Designing a minibinder for ATP synthase subunit delta

How can a small helical protein grip a surface where oily side chains sit among charges of both signs? It has to cover the nonpolar patches without stranding charged groups away from water or a partner. That is the problem at this helical site on ATP synthase subunit delta from a Pyrinomonadaceae bacterium.

Target sequence: MSVETVARRYANALADIAVGSGNPAPVQKELKTWEQMLEVNHDLRQVFHNPSIPQDSKEKVLESLISKASPSATTANFLRVLLKNKRLTELGSINQRFDSVLDERGGVISAKVISARPLTDEEINDLRANLIKITSGKEIKLKFEIDESLIGGAITRVGSTVYDGSVKTQLKLLKEEMIKS

Starting binder, 65 residues: QSYSKSWWERLKRAYEKLKEEYEKIYEARRRERGGDDEDEEELMEELDDEFEEEWIKLLIQNIPQ

The two are predicted to dock like this:
């Protein structure tokens, strides 16, 4: 079963429970902390990944960690289910999908901004203001990416719609206009 | 932590009941589409996702602390 299918199923199930209980933010924050702990602790990550380690030994390790961290009941049970189904090592991809699912349910629009160089704070503020106008005031989450093949300006992708303000595109439009004349 | 045998038997029965429920949903949705095989594989995949998501929720909500 693909990582994408696993992440979708677990993230949707968790979102249903966490949103249904009224506030998903504590669960979201707790799971990020657990992801980071596994990311920085190679030996611990190998305990959960190694198929030669008996399942009940892995469960005892997880229960010890849960006892020390004292996460919410929802987070604790989610981690237990992940370990039981041998998916705890996929927590990073699951968290990434969970963030996206919560954003979608909360009306947050994600936009990818591709630019040749990092944008200034003024440029970011201008971009956000324009996107808010286009999306009728919805909350905007910006994700920045650098593409040095752009001469300047930025390309912003919102879903399937592309807003191309790059210098490369503007030069192309100018060249086409010159040929017409 | 060790879980009682009766808890595992209840969980197994909940799984079987959910599976039976989704088999009925599959037949109802297939008949609604006229029994056409055109989208039958797509319907199966949609219901597999719904079934697995419901099962995961049951697990999360019913594991003893």
């Amino acid at each position: 079963m693909s990582v994408e299918t696993v992440a979708r199923r677990y993230a949707n199930a968790l979102a249903d429970i966490a949103v249904g209980s009224g506030n998903p933010a504590p669960v979201q924050k707790e799971l990020k902390t657990w992801e980071q702990m596994l990311e920085v602790n190679h030996d611990l990550r190998q305990v959960f990944h190694n198929p030669s380690i008996p399942q009940d030994s892995k469960e005892k390790v997880l229960e010890s960690l849960i006892s020390k961290a004292s996460p919410s009941a929802t987070t604790a049970n989610f981690l237990r289910v992940l370990l039981k189904n041998k998916r705890l090592t996929e927590l990073g991809s699951i968290n990434q999908r969970f963030d996206s699912v919560l954003d979608e349910r909360g009306g947050v629009i994600s936009a990818k901004v591709i630019s040749a160089r990092p944008l200034t704070d003024e440029e970011i503020n201008d971009l956000r203001a324009n996107l808010i106008k286009i999306t009728s005031g919805k909350e905007i989450k910006l994700k920045f990416e650098i593409d040095e093949s752009l001469i300047g300006g930025a390309i912003t992708r919102v879903g399937s719609t592309v807003y191309d303000g790059s210098v490369k595109t503007q030069l192309k439009l100018l060249k086409e206009e010159m040929i017409k004349s | 932590q060790s879980y009682s045998k009766s808890w595992w038997e209840r969980l197994k029965r909940a799984y079987e009941k959910l599976k039976e429920e989704y088999e009925k949903i599959y037949e109802a949705r297939r008949r609604e589409r006229g029994g056409d095989d055109e989208d039958e594989e797509e319907l199966m995949e949609e219901l597999d996702d719904e079934f697995e998501e419901e099962w995961i929720k049951l697990l999360i909500q019913n594991i003893p602390q």

All structures and outcomes here are computed predictions, with no binding measured.

At the start, the binder's second helix supplies most of the interface, reaching from target R8 and R9 past A13, D16 and I17 to F78 and V81.

1. What does W8N do in the first helix? The modelled interaction gets stronger. Tryptophan rests against target K84, whereas asparagine finds no lasting partner. Elsewhere, binder I63 gains contact with target V81 and loses its backbone hydrogen bond to N77, while binder Q65 leaves target A73. These shifts do not clearly explain the gain. This variant becomes the current lead.

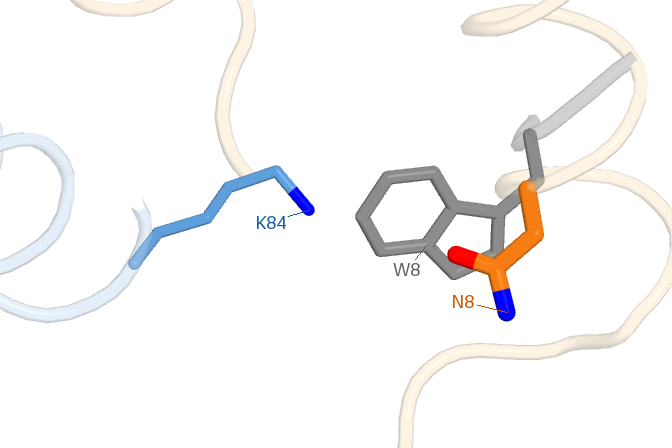
W8N beside target K84, with the old side chain gray, the new one orange and the target blue. Here and below, any dashes link polar atoms that lie close in one sampled model; the description keeps to bonds found in a majority of the models.

2. How does S2I fare in the N-terminal loop? It gives a better predicted binder. Serine has no stable contact, but isoleucine lies against target E63, perhaps using the carbon stem of that glutamate as a small nonpolar surface. S2I joins W8N in the current lead.

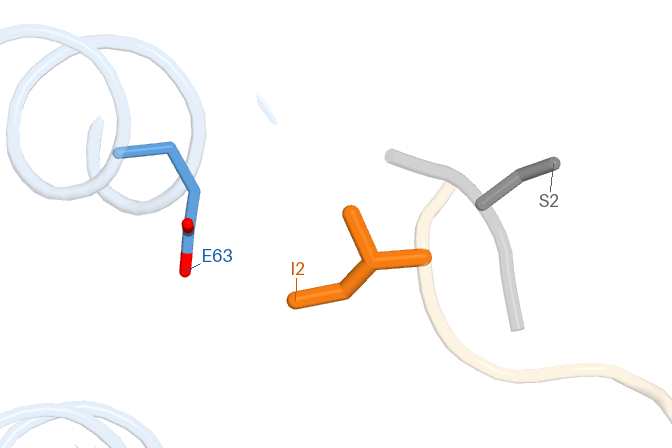
S2I with target E63.

3. What comes of Q1S+Q61R, at the N-terminus and in the second helix? The modelled interaction strengthens. Binder Q1 only grazes target D56, while serine forms a hydrogen bond to target E59. Binder Y3 also settles against E59. At position 61, arginine keeps little of glutamine's contact with target I17. A better anchored N-terminus is a plausible reason, though neither change is tested alone. Both enter the current lead.

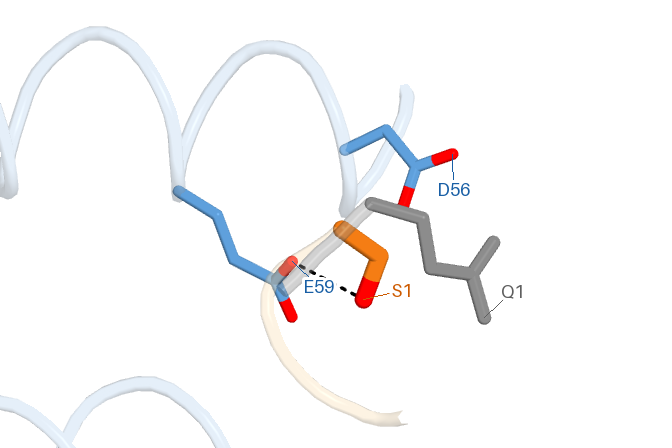
Q1S with target D56 and E59.

4. What happens with E53D+L59F, both in the second helix? The variant is a far poorer predicted binder. In the current lead, E53 contacts target R9 and hydrogen-bonds to N12, and binder L59 meets target V81. The variant cannot be placed reliably, so its contacts are unknown. Aspartate may be too short or phenylalanine too bulky, but their effects cannot be separated.

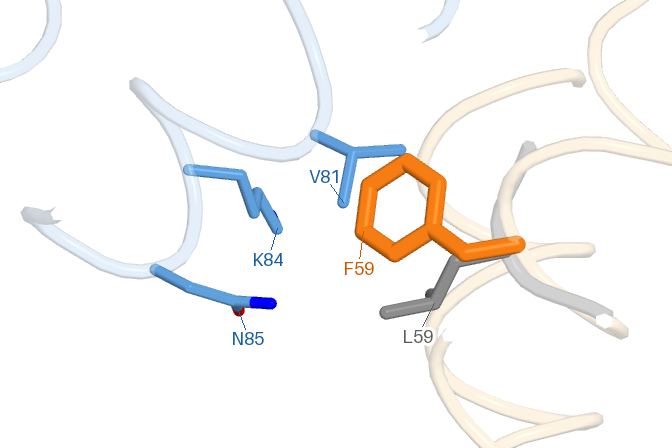
L59F with target V81, K84 and N85.

5. What does I60V do near the end of the second helix? Predicted binding stays about the same. Valine keeps isoleucine's contacts with target I17, F78 and V81 and its backbone hydrogen bond to N77, and also rests against N77. This hydrophobic patch seems to tolerate one carbon fewer. The current lead retains I60.

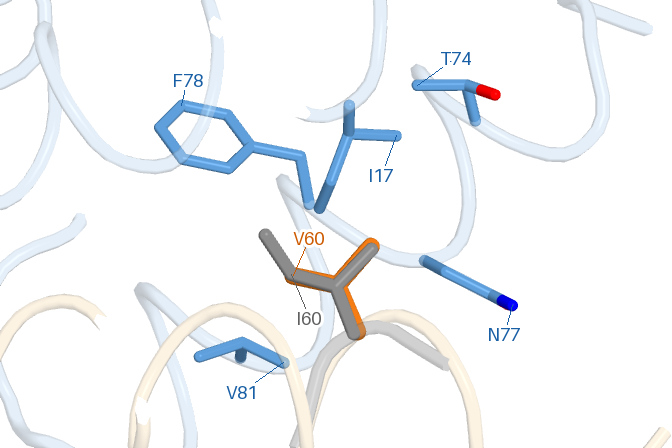
I60V among target I17, T74, N77, F78 and V81.

6. And I56F+I60L, a turn apart on that helix? The modelled interaction gets much weaker. Binder I56 normally nestles against target R9, Y10 and A13, next to the patch covered by binder I60. The new arrangement is too uncertain to read. Since position 60 accepts valine, crowding by the ring at 56 is a reasonable suspicion, though leucine could also contribute.

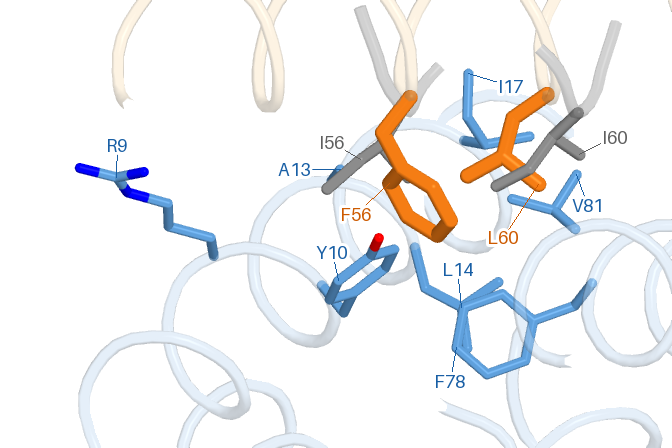
I56F+I60L with target R9, Y10, A13, L14, I17, F78 and V81.

7. What follows from K57L in the second helix? A far poorer predicted binder results. Lysine lies along target A13, D16 and I17 and forms a salt bridge with D16, while leucine reaches only I17. Binder W7 also loses its contact with target K84, and binder E53 its packing against target N12. Lysine probably suits this spot because it offers both a nonpolar stem and a positive tip.

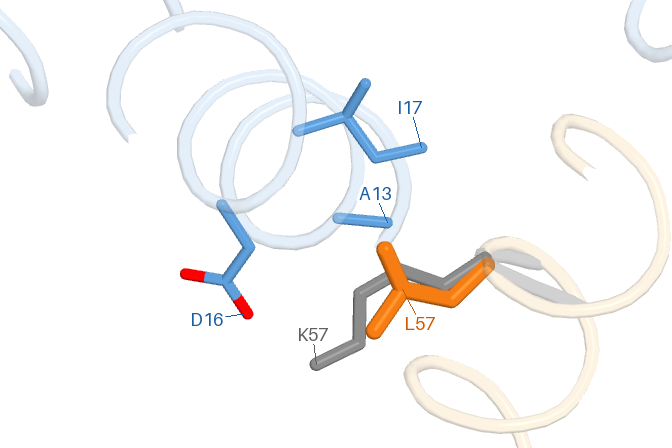
K57L with target A13, D16 and I17.

8. Does D36G, in the loop between the helices, make a difference? The modelled interaction is essentially unchanged. Neither residue holds on to the target, so the lost charge and added flexibility seem to matter little here. The change is not carried forward.

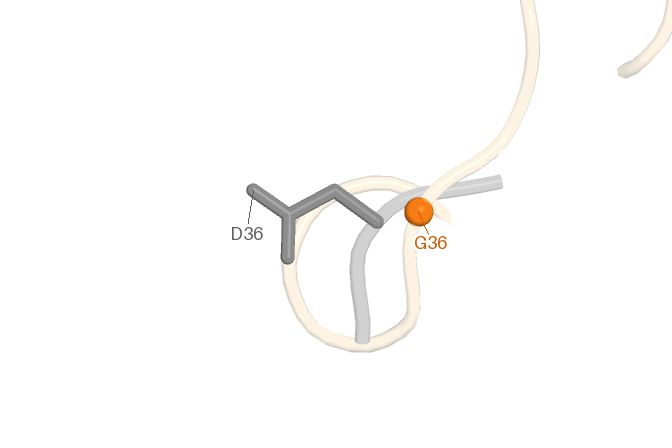
D36G, with no target residue near enough to draw.

9. How about E20A in the first helix? It gives a comparable predicted binder. Alanine generally favors helices, but like the glutamate it makes no lasting contact with the target. The current lead keeps E20.

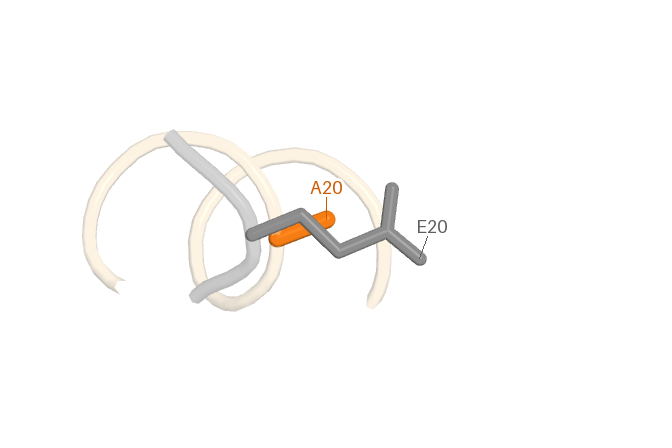
E20A, with no target residue within drawing range.

10. What is the effect of Y3N in the N-terminal loop? The modelled interaction weakens sharply. Tyrosine leans on target E59, asparagine has no steady partner, and the hydrogen bond from binder S1 to E59 disappears too. The ring may help hold this whole end of the chain against the target.

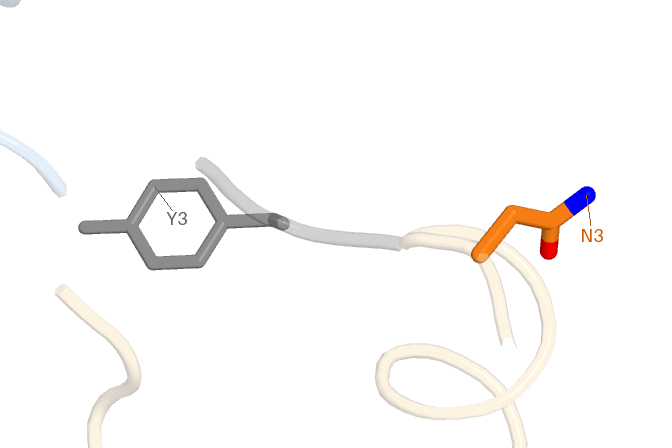
Y3N, with the old binder overlaid on the new pose and no target residue close enough to show.

11. Where does E53L, in the second helix, leave the design? It is a much poorer predicted binder. Leucine touches target N12 and A13 but gives up glutamate's contact with R9 and hydrogen bond to N12. Binder W7 also leaves target K84. A polar, negative group apparently fits better between an arginine and an asparagine than a hydrocarbon does.

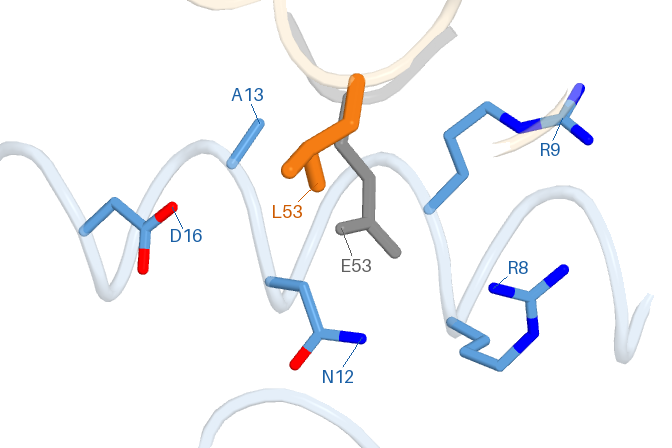
E53L with target R8, R9, N12, A13 and D16.

12. What does S1N+D48G do at the N-terminus and in the second helix? The modelled interaction becomes far weaker. Asparagine loses serine's hydrogen bond to target E59, while position 48 skims target R9 either way. New contacts link binder I2, Y3 and I63 to target R80, E63 and N77 respectively, but binder W7 and I63 let go of target K84 and V81. The lost bond, glycine's tendency to loosen helices, or both could be responsible.

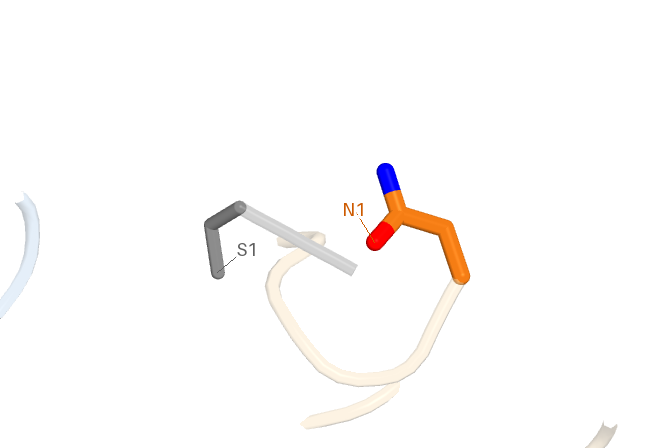
S1N, with the old binder superimposed on the new pose and no target residue near enough to draw.

13. How does the second helix take I60F? The modelled interaction holds roughly level. Phenylalanine preserves the contacts with target I17, F78 and V81 and the backbone bond to N77, and adds packing against T74 and N77. Binder I2 meets target E59, and binder N8 and L59 engage target K84. The patch seems to have room for a ring, yet the extra contacts bring no clear benefit, and I60 stays.

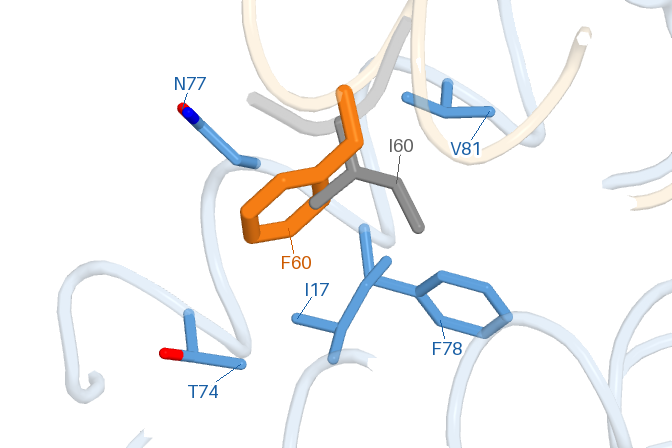
I60F among target I17, T74, N77, F78 and V81.

14. What about I2T+R61L, in the N-terminal loop and second helix? This is a poorer predicted binder. In the current lead, I2 only brushes target E59, E63 and R80. Threonine hydrogen-bonds to E59, but binder S1 loses its own bond there. Leucine sits more closely against target I17 than arginine does. Threonine may compete with serine for E59, although the pair leaves the cause open.

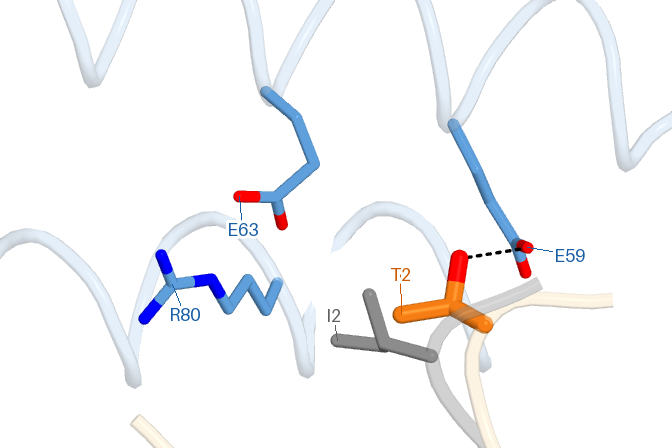
I2T with target E59, E63 and R80.

15. What does E53F bring to the second helix? The modelled interaction gets much weaker. The ring covers target N12, A13 and D16, without glutamate's R9 contact or N12 hydrogen bond. Binder S1 and I2 form backbone bonds to target D56 and E59, but the earlier holds of binder S1 and Y3 on E59 vanish, as does that of binder W7 on target K84. As with leucine, nonpolar bulk seems a poor substitute for glutamate.

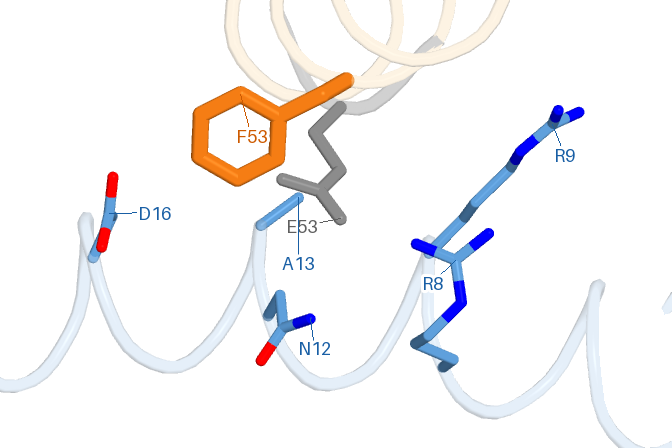
E53F with target R8, R9, N12, A13 and D16.

16. How does W7N in the first helix turn out? It makes a poorer predicted binder. Tryptophan lies against target K84, as aromatic rings often do along lysine chains, and asparagine loses that contact. Binder Y3 gains a hydrogen bond to target E63, while binder S1 loses its bond to target E59. With W8 already replaced, W7 probably supplies this helix's main hold on the target.

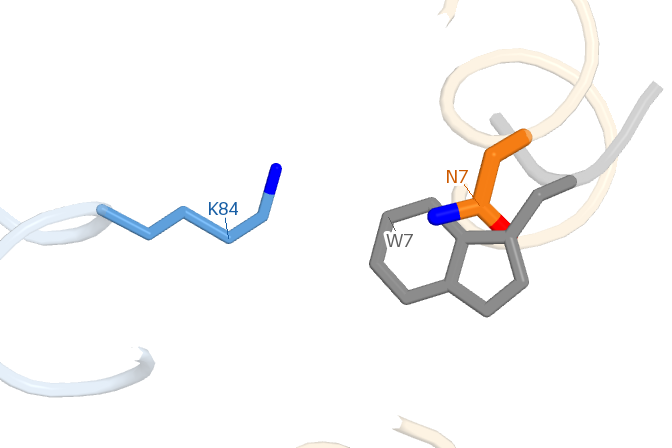
W7N beside target K84.

17. What results from D48N+E53Y in the second helix? The modelled interaction is far weaker. Position 48 loses its faint touch on target R9. Tyrosine meets target N12, A13 and D16 and hydrogen-bonds to D16, but lacks glutamate's R9 contact and N12 bond. Binder I2 gains target E59 as binder S1 and Y3 lose it, and binder W7 leaves target K84. Tyrosine is not tested alone, but the other results at 53 make it the likelier cause.

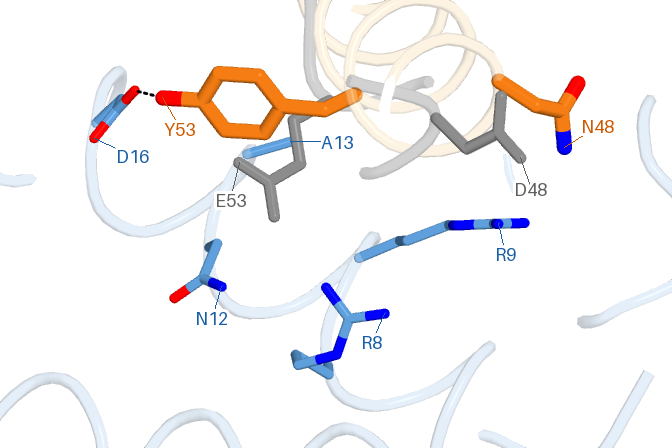
D48N+E53Y with target R8, R9, N12, A13 and D16.

The best design is variant 3, which carries Q1S+S2I+W8N+Q61R and is a far better predicted binder than the start.

Final sequence: SIYSKSWNERLKRAYEKLKEEYEKIYEARRRERGGDDEDEEELMEELDDEFEEEWIKLLIRNIPQ

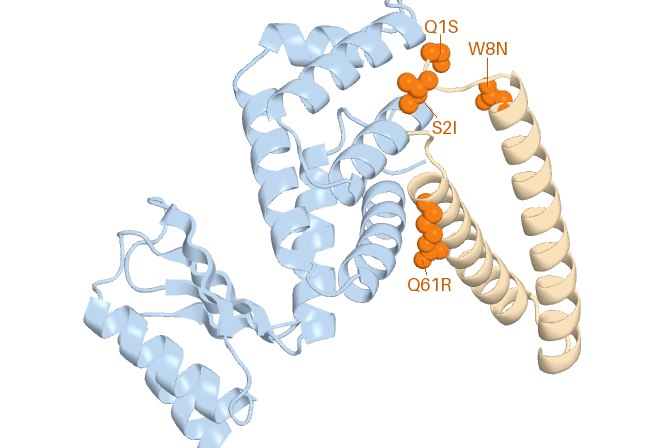
The final complex, with the target pale blue, the binder pale orange and side chains that differ from the start as orange spheres.

So what does this target want from a binder? The predictions favor a helix with a hydrophobic face bordered by matched charges. Binder I56, L59 and I60, followed by I63 in the tail, cover target Y10, A13, I17, F78 and V81, and position 60 accepts valine or phenylalanine about equally. The border calls for lysine at 57, paired with target D16, and glutamate at 53, beside target R9 and N12. Binder D49 forms salt bridges with target R8 and R9, and binder E52 adjoins R9, though neither is varied.

Beyond that helix, the predictions favor aromatic side chains at 3 and 7, against target E59 and K84, and possibly a small hydrogen-bonding residue at 1. Asparagine does better than tryptophan at 8. They argue against hydrophobic replacements at 53 or 57, against trading the rings at 3 or 7 for asparagine and, less certainly, against phenylalanine at 56 or 59 and glycine at 48.